Student: A phenylalanine at the end of a helix stands out in this site, on an HPt domain-containing protein from an unclassified Duganella. The binder is a nanobody, numbered sequentially rather than by an antibody scheme.

Target: MATPVDPAFHDRLQVLRDKYAASVPERMAAIRDALVLCQGSLIPSHIEQLHHALHSVAGSAGSFGLAPLGDEARRIEQMVRGVLEAGAPWFGIEAAIHTLLQWADKDFGAGKIAAHD

Starting binder: QVQLVESGGGLVQAGGSLRLSCAASGRTLEDRIIGWFRQAPGKEREFVAVVAWILGMTDYAHSVKGRFTISRDNAKNTVYLQMNSLKPEDTAVYYCAVILSIGVDGTSAYWGQGTQVTVSS

Co-folded model of the target and the binder:
């Protein structure tokens, strides 16, 4: 059963939320860099790096109050997994990542991270 | 949904040590925020320790810093609280919790059932 915690503990957790939100630009950069590798050469090791970067955000962001970011990362992660495991076509993934990066920069750019819910 | 089971509590002499375990089923703890809390009779539940593995961060209540250490075993999906140099004031029911979401309006968590730690003088 999920229940609220007392205010003093909630305040300590807000520090963790703030630190995660501040790390979002670095996490988006990791996704972007992995995409660049895939654009240069679409080989399994590059696709695995992209999957790993997306998986990390998909698995963590919701805990820190950033469920929309985590949900979008999970959607794209599943597309990438399809390429690796099922031979699904690559197209559509670059556009999805560019959309994610634009959205995250708008909402999580250097001046905005602490305000996101 | 996650289920949490604490174990490792008991009676121990002041100055002694105990290691509490928090085993999870249903979901992996790997990317989660895990906390330990305690509640003594007649007092409000208080924070003891928290870890956010994805950030490489831990934090401890001032009263336990240097004596308690949080750790994990991912293969067993278990988080531990090593409690050294125990004092009678550490006597409490200890709970582990998995933080679901840290929201603007509050934080929600799943709680274990608790394990009793009694430190005799």
């Amino acid at each position: 059963m999920a229940t609220p915690v007392d205010p003093a503990f909630h305040d300590r957790l807000q520090v963790l939320r703030d630190k995660y939100a501040a790390s979002v630009p670095e996490r988006m950069a990791a996704i972007r860099d992995a995409l660049v590798l895939c654009q240069g050469s679409l080989i399994p090791s590059h696709i695995e790096q992209l999957h790993h970067a997306l998986h990390s955000v998909a698995g963590s962001a919701g805990s820190f109050g950033l469920a929309p970011l985590g949900d979008e990362a999970r959607r794209i992660e599943q597309m990438v997994r399809g390429v690796l495991e099922a031979g699904a076509p690559w197209f559509g993934i670059e556009a999805a990542i560019h959309t994610l990066l634009q959205w995250a920069d708008k909402d999580f750019g250097a001046g905005k991270i602490a305000a996101h819910d | 949904q996650v289920q949490l089971v604490e174990s490792g509590g008991g009676l121990v002499q002041a100055g002694g040590s105990l290691r509490l375990s928090c085993a999870a089923s249903g979901r992996t703890l790997e990317d989660r925020i895990i906390g330990w809390f305690r509640q003594a009779p007649g007092k409000e539940r208080e924070f003891v320790a928290v870890v956010a593995w994805i950030l490489g961060m831990t934090d401890y209540a001032h009263s336990v810093k240097g004596r308690f250490t949080i750790s994990r075993d991912n293969a067993k999906n278990t988080v531990y609280l090593q409690m050294n140099s125990l004092k009678p004031e550490d006597t409490a029911v200890y709970y582990c919790a998995v933080i679901l979401s840290i929201g603007v309006d509050g934080t929600s968590a799943y709680w274990g059932q608790g394990t009793q730690v009694t430190v005799s003088s």

Tutor: That is the target's Phe64, which touches all three of the binder's CDR loops. Every structure and outcome here is computed, not measured. Each step is compared with the baseline, the best design so far.

Student: Predicted gain, loss or no change from isoleucine 33 to tyrosine in CDR1, with serine 108 to asparagine in CDR3?

Tutor: Loss. Ile33 rests on target Ser63 and Phe64. Tyrosine leaves Phe64 for Leu13 and Leu16, and hydrogen-bonds to the Ser63 backbone. The binder's Ile54 loses target Tyr20, so the ring may disturb neighboring packing. Asn108 adds contact with target Thr3.

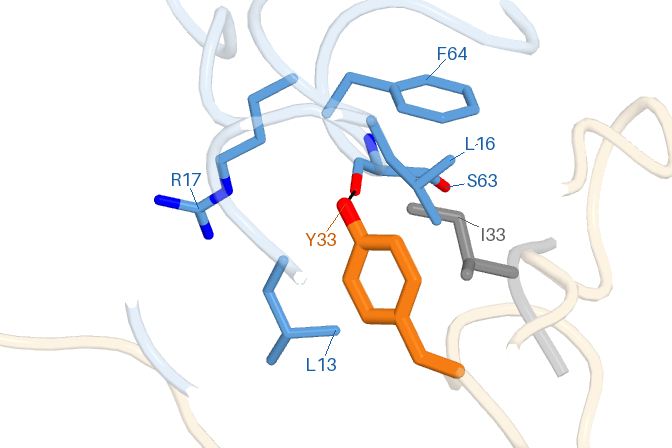
Isoleucine 33 to tyrosine near target Leu13, Leu16, Ser63 and Phe64, with the old side chain gray, the new one orange and target residues blue. Here and below, any dashes link polar atoms that lie close in one sampled model; the text goes by what most predictions agree on, which may be fewer bonds.

Student: With isoleucine 33 to proline and serine 108 to glycine, is the predicted binder stronger or weaker?

Tutor: Neither; it is about equivalent. Compact, nonpolar proline keeps target Phe64, though not Ser63. Ser108 only grazes the target's N-terminus, so glycine has little to lose.

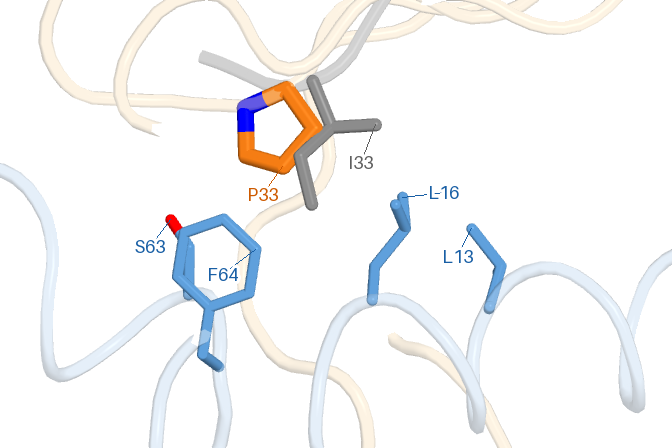
Isoleucine 33 to proline near target Leu13, Leu16, Ser63 and Phe64.

Student: Would leucine 100 to valine and serine 101 to valine, both in CDR3, be preferred over the baseline?

Tutor: Yes, the pair is predicted to bind better and is carried forward. Both positions only skim target Gly62 and Ser63, before and after. Elsewhere, the binder's Arg45 gains a salt bridge to target Asp6, while its Phe37 and Val50 meet target Val5 and Leu16. The branched valines may steady the loop, but their own contacts don't explain the gain.

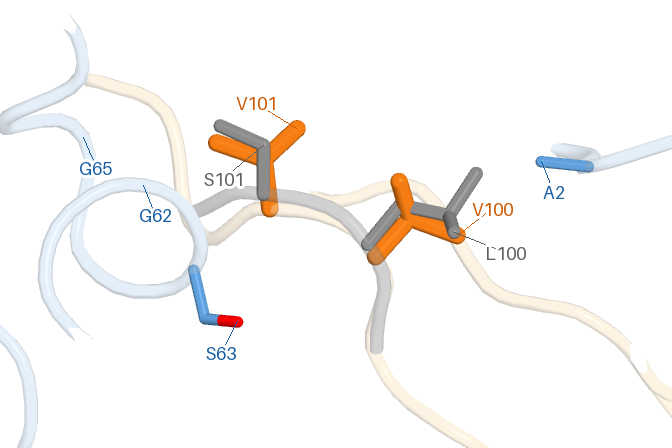
Leucine 100 to valine and serine 101 to valine near target Ala2, Gly62, Ser63 and Gly65.

Student: Do methionine 57 to leucine in CDR2 and valine 101 to proline make the modelled binder less effective?

Tutor: Yes, less effective. Leucine keeps methionine's contacts with target Leu16 and Lys19, and proline settles against target Gly62 and Ser63. But the three contacts just gained disappear, perhaps because proline reshapes CDR3.

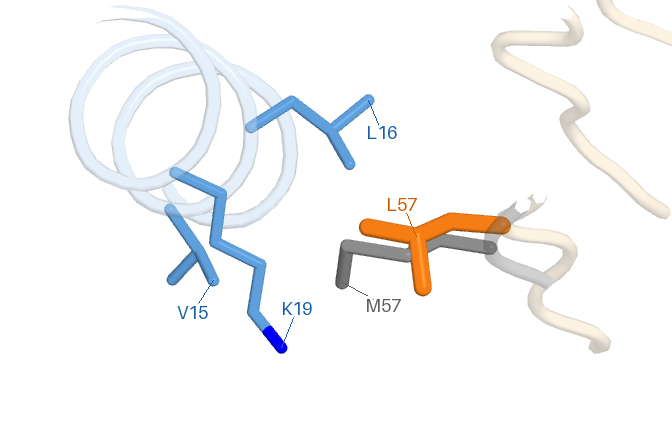
Methionine 57 to leucine near target Val15, Leu16 and Lys19.

Student: What's the predicted effect of leucine 55 to tyrosine in CDR2, with isoleucine 102 to phenylalanine in CDR3?

Tutor: Negative, strongly so. Leu55 nestles among target Leu16, Lys19, Tyr20 and Phe64, while Ile102 lies against target Leu13, Leu16 and Arg17. The variant has no reliable placement on the target, so crowding by either ring is only a guess.

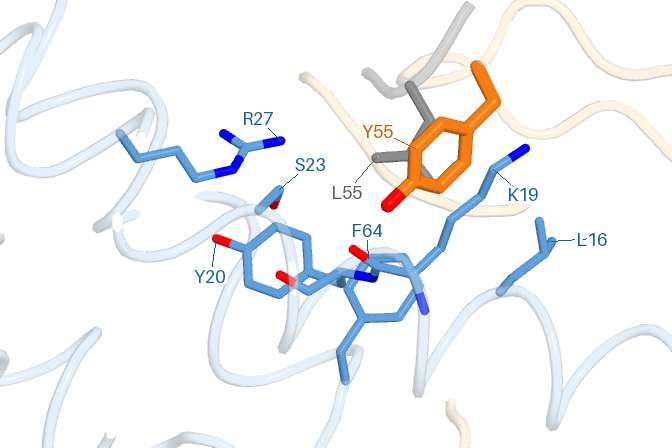
Leucine 55 to tyrosine near target Leu16, Lys19, Tyr20 and Phe64.

Student: Is a gain or a loss expected from methionine 57 to glutamate and, in CDR3, threonine 107 to serine?

Tutor: A gain, and both join the baseline. Glutamate still lies along target Leu16 and Lys19, and its negative charge adds a salt bridge to that lysine. Serine gives up threonine's packing and backbone hydrogen bond with target Val5. The salt bridge is the likelier benefit, though it isn't isolated.

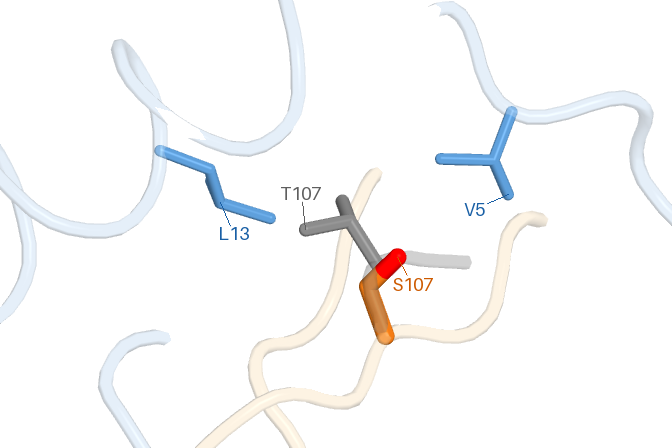
Threonine 107 to serine near target Val5 and Leu13.

Student: Is the modelled binder stronger or weaker with aspartate 31 to glutamate in CDR1 and isoleucine 99 to valine in CDR3?

Tutor: About the same. Glutamate stays on target Gly59 and Ser60, losing a backbone hydrogen bond to Ser63. Valine still covers target Phe9 and Leu13. Both substitutions preserve the chemistry.

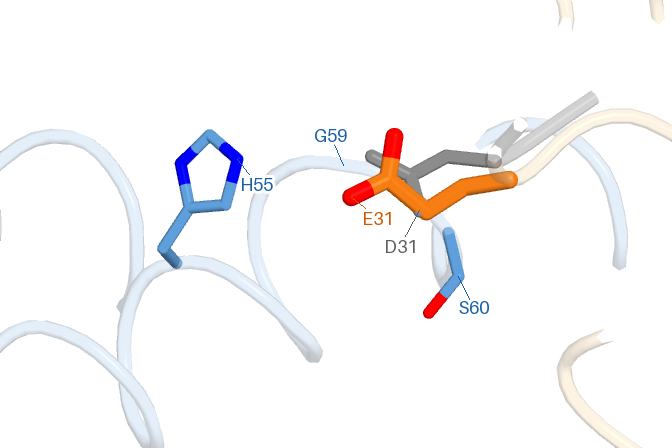
Aspartate 31 to glutamate near target His55, Gly59 and Ser60.

Student: Would the predictions prefer leucine 55 to tyrosine, with aspartate 105 to serine in CDR3?

Tutor: No, they favor the baseline by far. Tyrosine hydrogen-bonds to the backbone of target Tyr20 but loses Leu16, as does the binder's Glu57. Position 105 loses its backbone hydrogen bond to target His10. The new bond apparently cannot repay these losses.

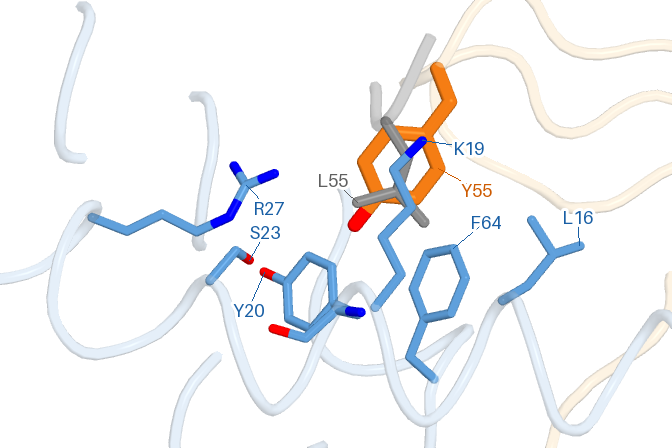
Leucine 55 to tyrosine beside target Leu16, Lys19, Tyr20 and Phe64.

Student: Do aspartate 31 to phenylalanine and isoleucine 102 to valine leave the binder less effective?

Tutor: No, it is predicted to be more effective, and both are kept. Phenylalanine extends the contact from target Gly59 and Ser60 to His55 and Ser56; such small residues leave a flat helix face that can suit a ring. Ile102 has no stable contact in the outgoing baseline, whereas valine touches target Leu13 and Arg17 and forms backbone hydrogen bonds with Arg17 and Ser63. Either could contribute.

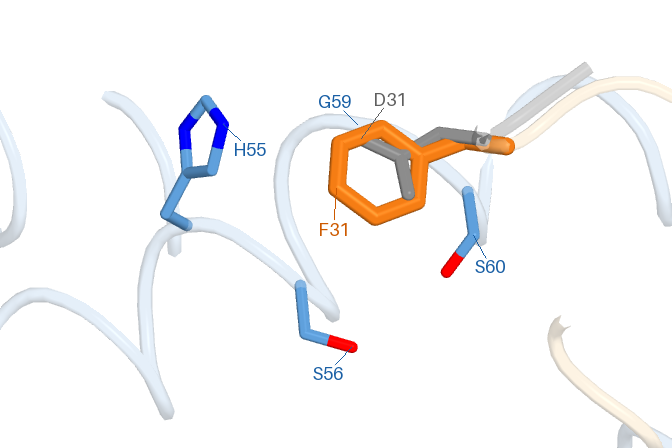
Aspartate 31 to phenylalanine near target His55, Ser56, Gly59 and Ser60.

Student: What's the computed effect of isoleucine 54 to histidine in CDR2, with valine 102 to isoleucine?

Tutor: Negative. Histidine hydrogen-bonds to target Arg27 and Ser56 but abandons Tyr20 and Phe64, rings that probably suit a nonpolar partner better. Position 102 also loses its contacts, so the cause is uncertain.

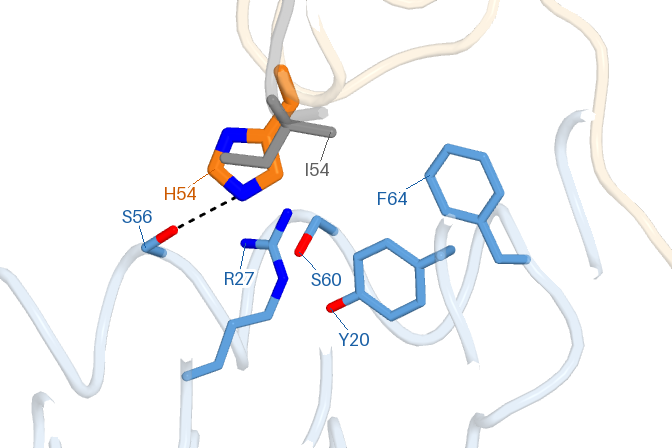
Isoleucine 54 to histidine near target Tyr20, Arg27, Ser56, Ser60 and Phe64.

Student: Predicted gain or loss from valine 102 to tyrosine and tyrosine 110 to phenylalanine, both in CDR3?

Tutor: No real change. Tyr102 makes no lasting contact, and Phe110 keeps target Met1 but not Ala2. The binder's Val101 picks up target Leu13, possibly compensating. Val102's contacts thus look dispensable.

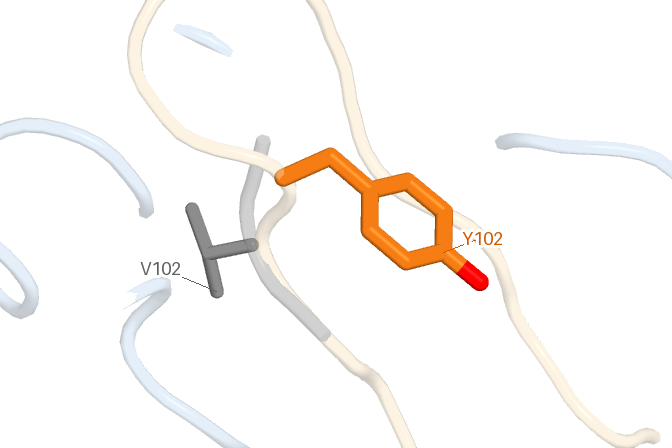
Valine 102 to tyrosine, with the old binder laid onto the new pose and no target residue close enough to draw.

Student: Stronger or weaker in the model with arginine 32 to glutamine in CDR1 and tyrosine 110 to phenylalanine?

Tutor: Neither, really. Glutamine preserves the hydrogen bond to target Ser63 and adds one to the Gly59 backbone, so the positive charge seems unnecessary. Phe110 drifts off the target's N-terminus at no evident cost.

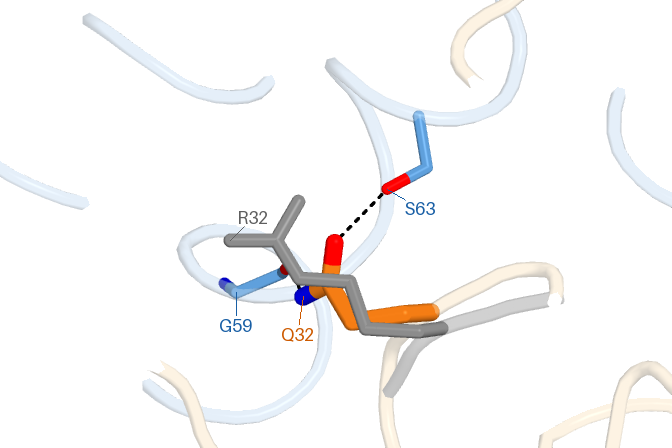
Arginine 32 to glutamine near target Gly59 and Ser63.

Student: Would alanine 52 to isoleucine in CDR2, with isoleucine 99 to glycine, be preferred?

Tutor: No, the baseline is predicted to bind far better. Ala52 sits against target Leu16, and Ile99 against Leu13. The variant yields no trustworthy arrangement to inspect. Isoleucine might overfill one spot, while glycine might hollow out the other and loosen CDR3.

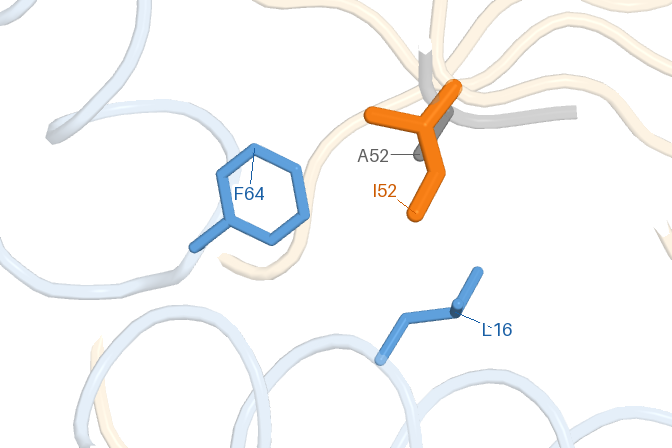
Alanine 52 to isoleucine near target Leu16 and Phe64, with the variant laid onto the earlier design's pose.

Student: Do valine 101 to serine and glycine 106 to alanine, in CDR3, reduce predicted effectiveness?

Tutor: No, it is about equal. Position 101 still just brushes target Gly62 and Ser63, and position 106 target His10. Undoing the earlier substitution at 101 without evident cost cautions against crediting that valine alone.

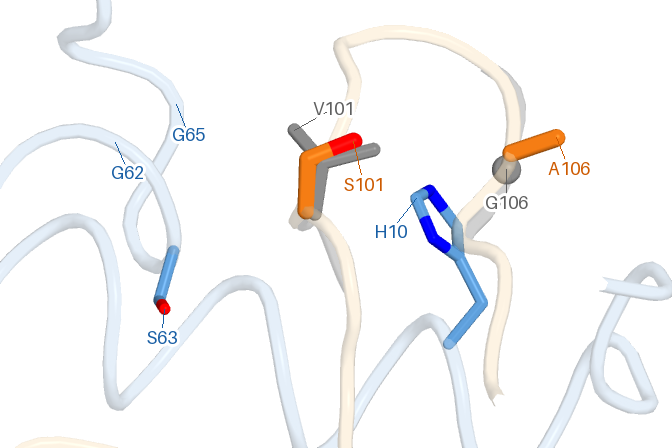
Valine 101 to serine and glycine 106 to alanine near target His10, Gly62, Ser63 and Gly65.

Student: What's the expected effect of phenylalanine 31 to tyrosine with serine 107 to phenylalanine?

Tutor: Neutral. Tyrosine covers the same helix face. In this baseline Ser107 has a backbone hydrogen bond to target Val5; phenylalanine trades it for packing across Val5, Phe9, His10 and Leu13. The binder's Val102 loses target Leu13 and Arg17, perhaps cancelling any benefit.

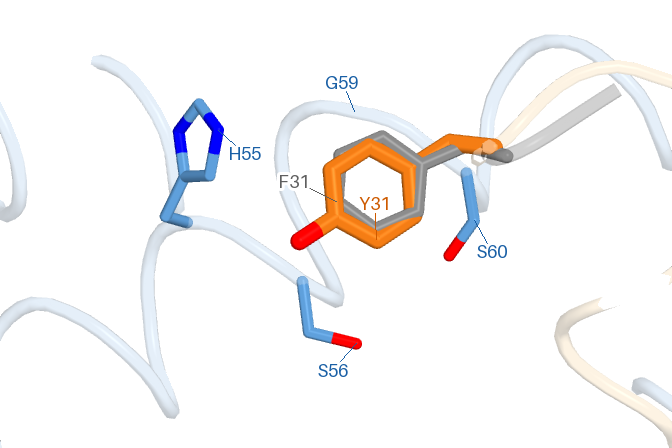
Phenylalanine 31 to tyrosine near target His55, Ser56, Gly59 and Ser60.

Student: Gain, loss or no change in the prediction from phenylalanine 31 to tyrosine with serine 108 to methionine?

Tutor: Essentially no change. The ring again keeps its contacts, and the hydroxyl adds no evident bond. Methionine, like serine, only skirts the target's N-terminus.

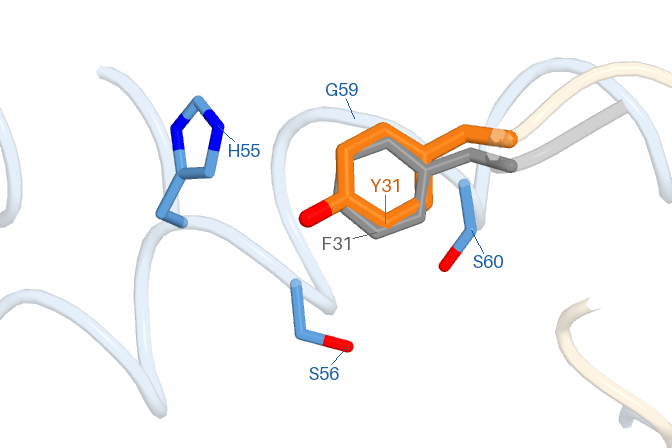
Phenylalanine 31 to tyrosine beside target His55, Ser56, Gly59 and Ser60.

Student: Do leucine 55 to tyrosine and serine 108 to alanine give a stronger or weaker predicted binder?

Tutor: A far weaker one. Tyrosine again bonds to the backbone of target Tyr20 and loses Leu16, while the binder's Ile54 loses target Arg27 and Ser60. Ala108 remains peripheral. Tyr55 accompanies a large drop with three different partners, making it the likely cause.

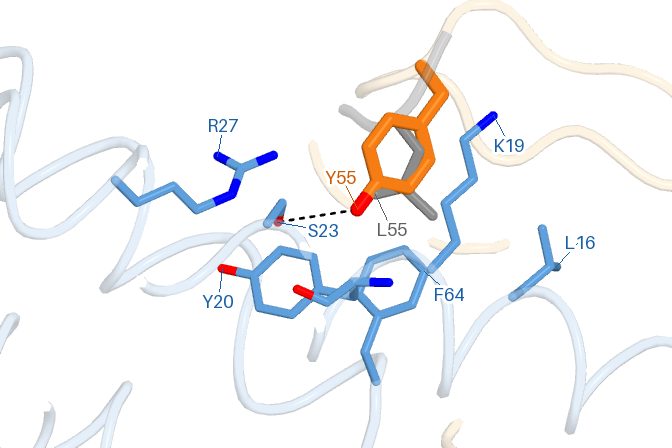
Leucine 55 to tyrosine with target Leu16, Lys19, Tyr20 and Phe64.

Student: Would alanine 52 to tyrosine with isoleucine 54 to phenylalanine be preferred?

Tutor: No, the baseline is expected to bind much better. Tyr52 still touches target Leu16, but Phe54 retains only Tyr20, losing Ser60, Phe64 and Arg27. The binder's Leu55 also comes away from target Leu16, Tyr20 and Phe64. The added bulk seems to pry CDR2 off.

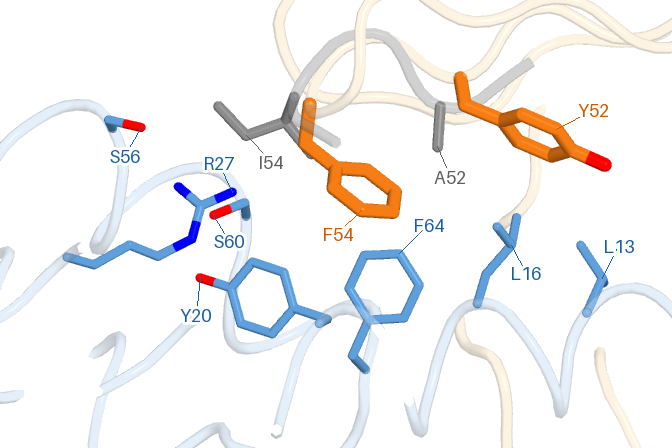
Isoleucine 54 to phenylalanine and alanine 52 to tyrosine near target Leu16, Tyr20, Ser60 and Phe64.

Student: Do phenylalanine 31 to asparagine and serine 107 to threonine make the binder less effective?

Tutor: Yes, the prediction worsens. Asparagine keeps target Gly59 and Ser60 but loses His55 and Ser56, consistent with a ring being useful there. Threonine leaves target Val5 for Leu13 and may share the blame.

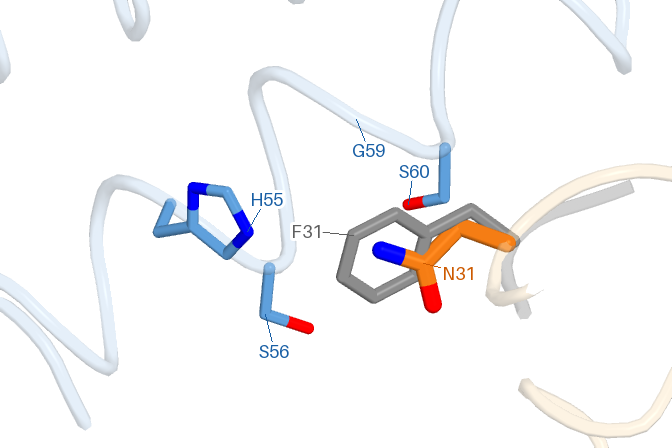
Phenylalanine 31 to asparagine near target His55, Ser56, Gly59 and Ser60.

Student: Which design is best overall?

Tutor: The one carrying Phe31, Glu57, Val100, Val101, Val102 and Ser107. It is predicted to bind far better than the start, with a confidently modelled interface.

Final binder: QVQLVESGGGLVQAGGSLRLSCAASGRTLEFRIIGWFRQAPGKEREFVAVVAWILGETDYAHSVKGRFTISRDNAKNTVYLQMNSLKPEDTAVYYCAVIVVVGVDGSSAYWGQGTQVTVSS

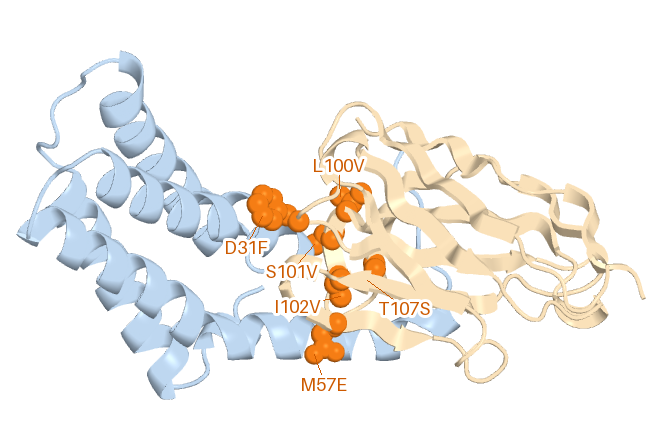
The whole final complex, target pale blue and binder pale orange, with side chains that differ from the start as orange spheres.

Student: So what does this target want from a binder?

Tutor: The predictions favor a snug nonpolar fit around target Leu16, Tyr20 and Phe64, supplied by the binder's small Ala52 and aliphatic Ile54 and Leu55, with a compact residue at 33. They favor an aromatic ring at binder position 31 over the target helix from His55 to Ser60, and isoleucine or valine at 99 against target Leu13. Around that core, the binder's Glu57, Asp59 and Arg45 pair with target Lys19, Arg12 and Asp6, and its framework Phe37 and Phe47 cover target Phe9. Binder positions 108 and 110 appear more forgiving.

Since the substitutions come in pairs, individual credit remains an inference. Still, the predictions argue against tyrosine at 55, added bulk at 52, rings at 54, and trading the core's nonpolar packing for extra hydrogen bonds.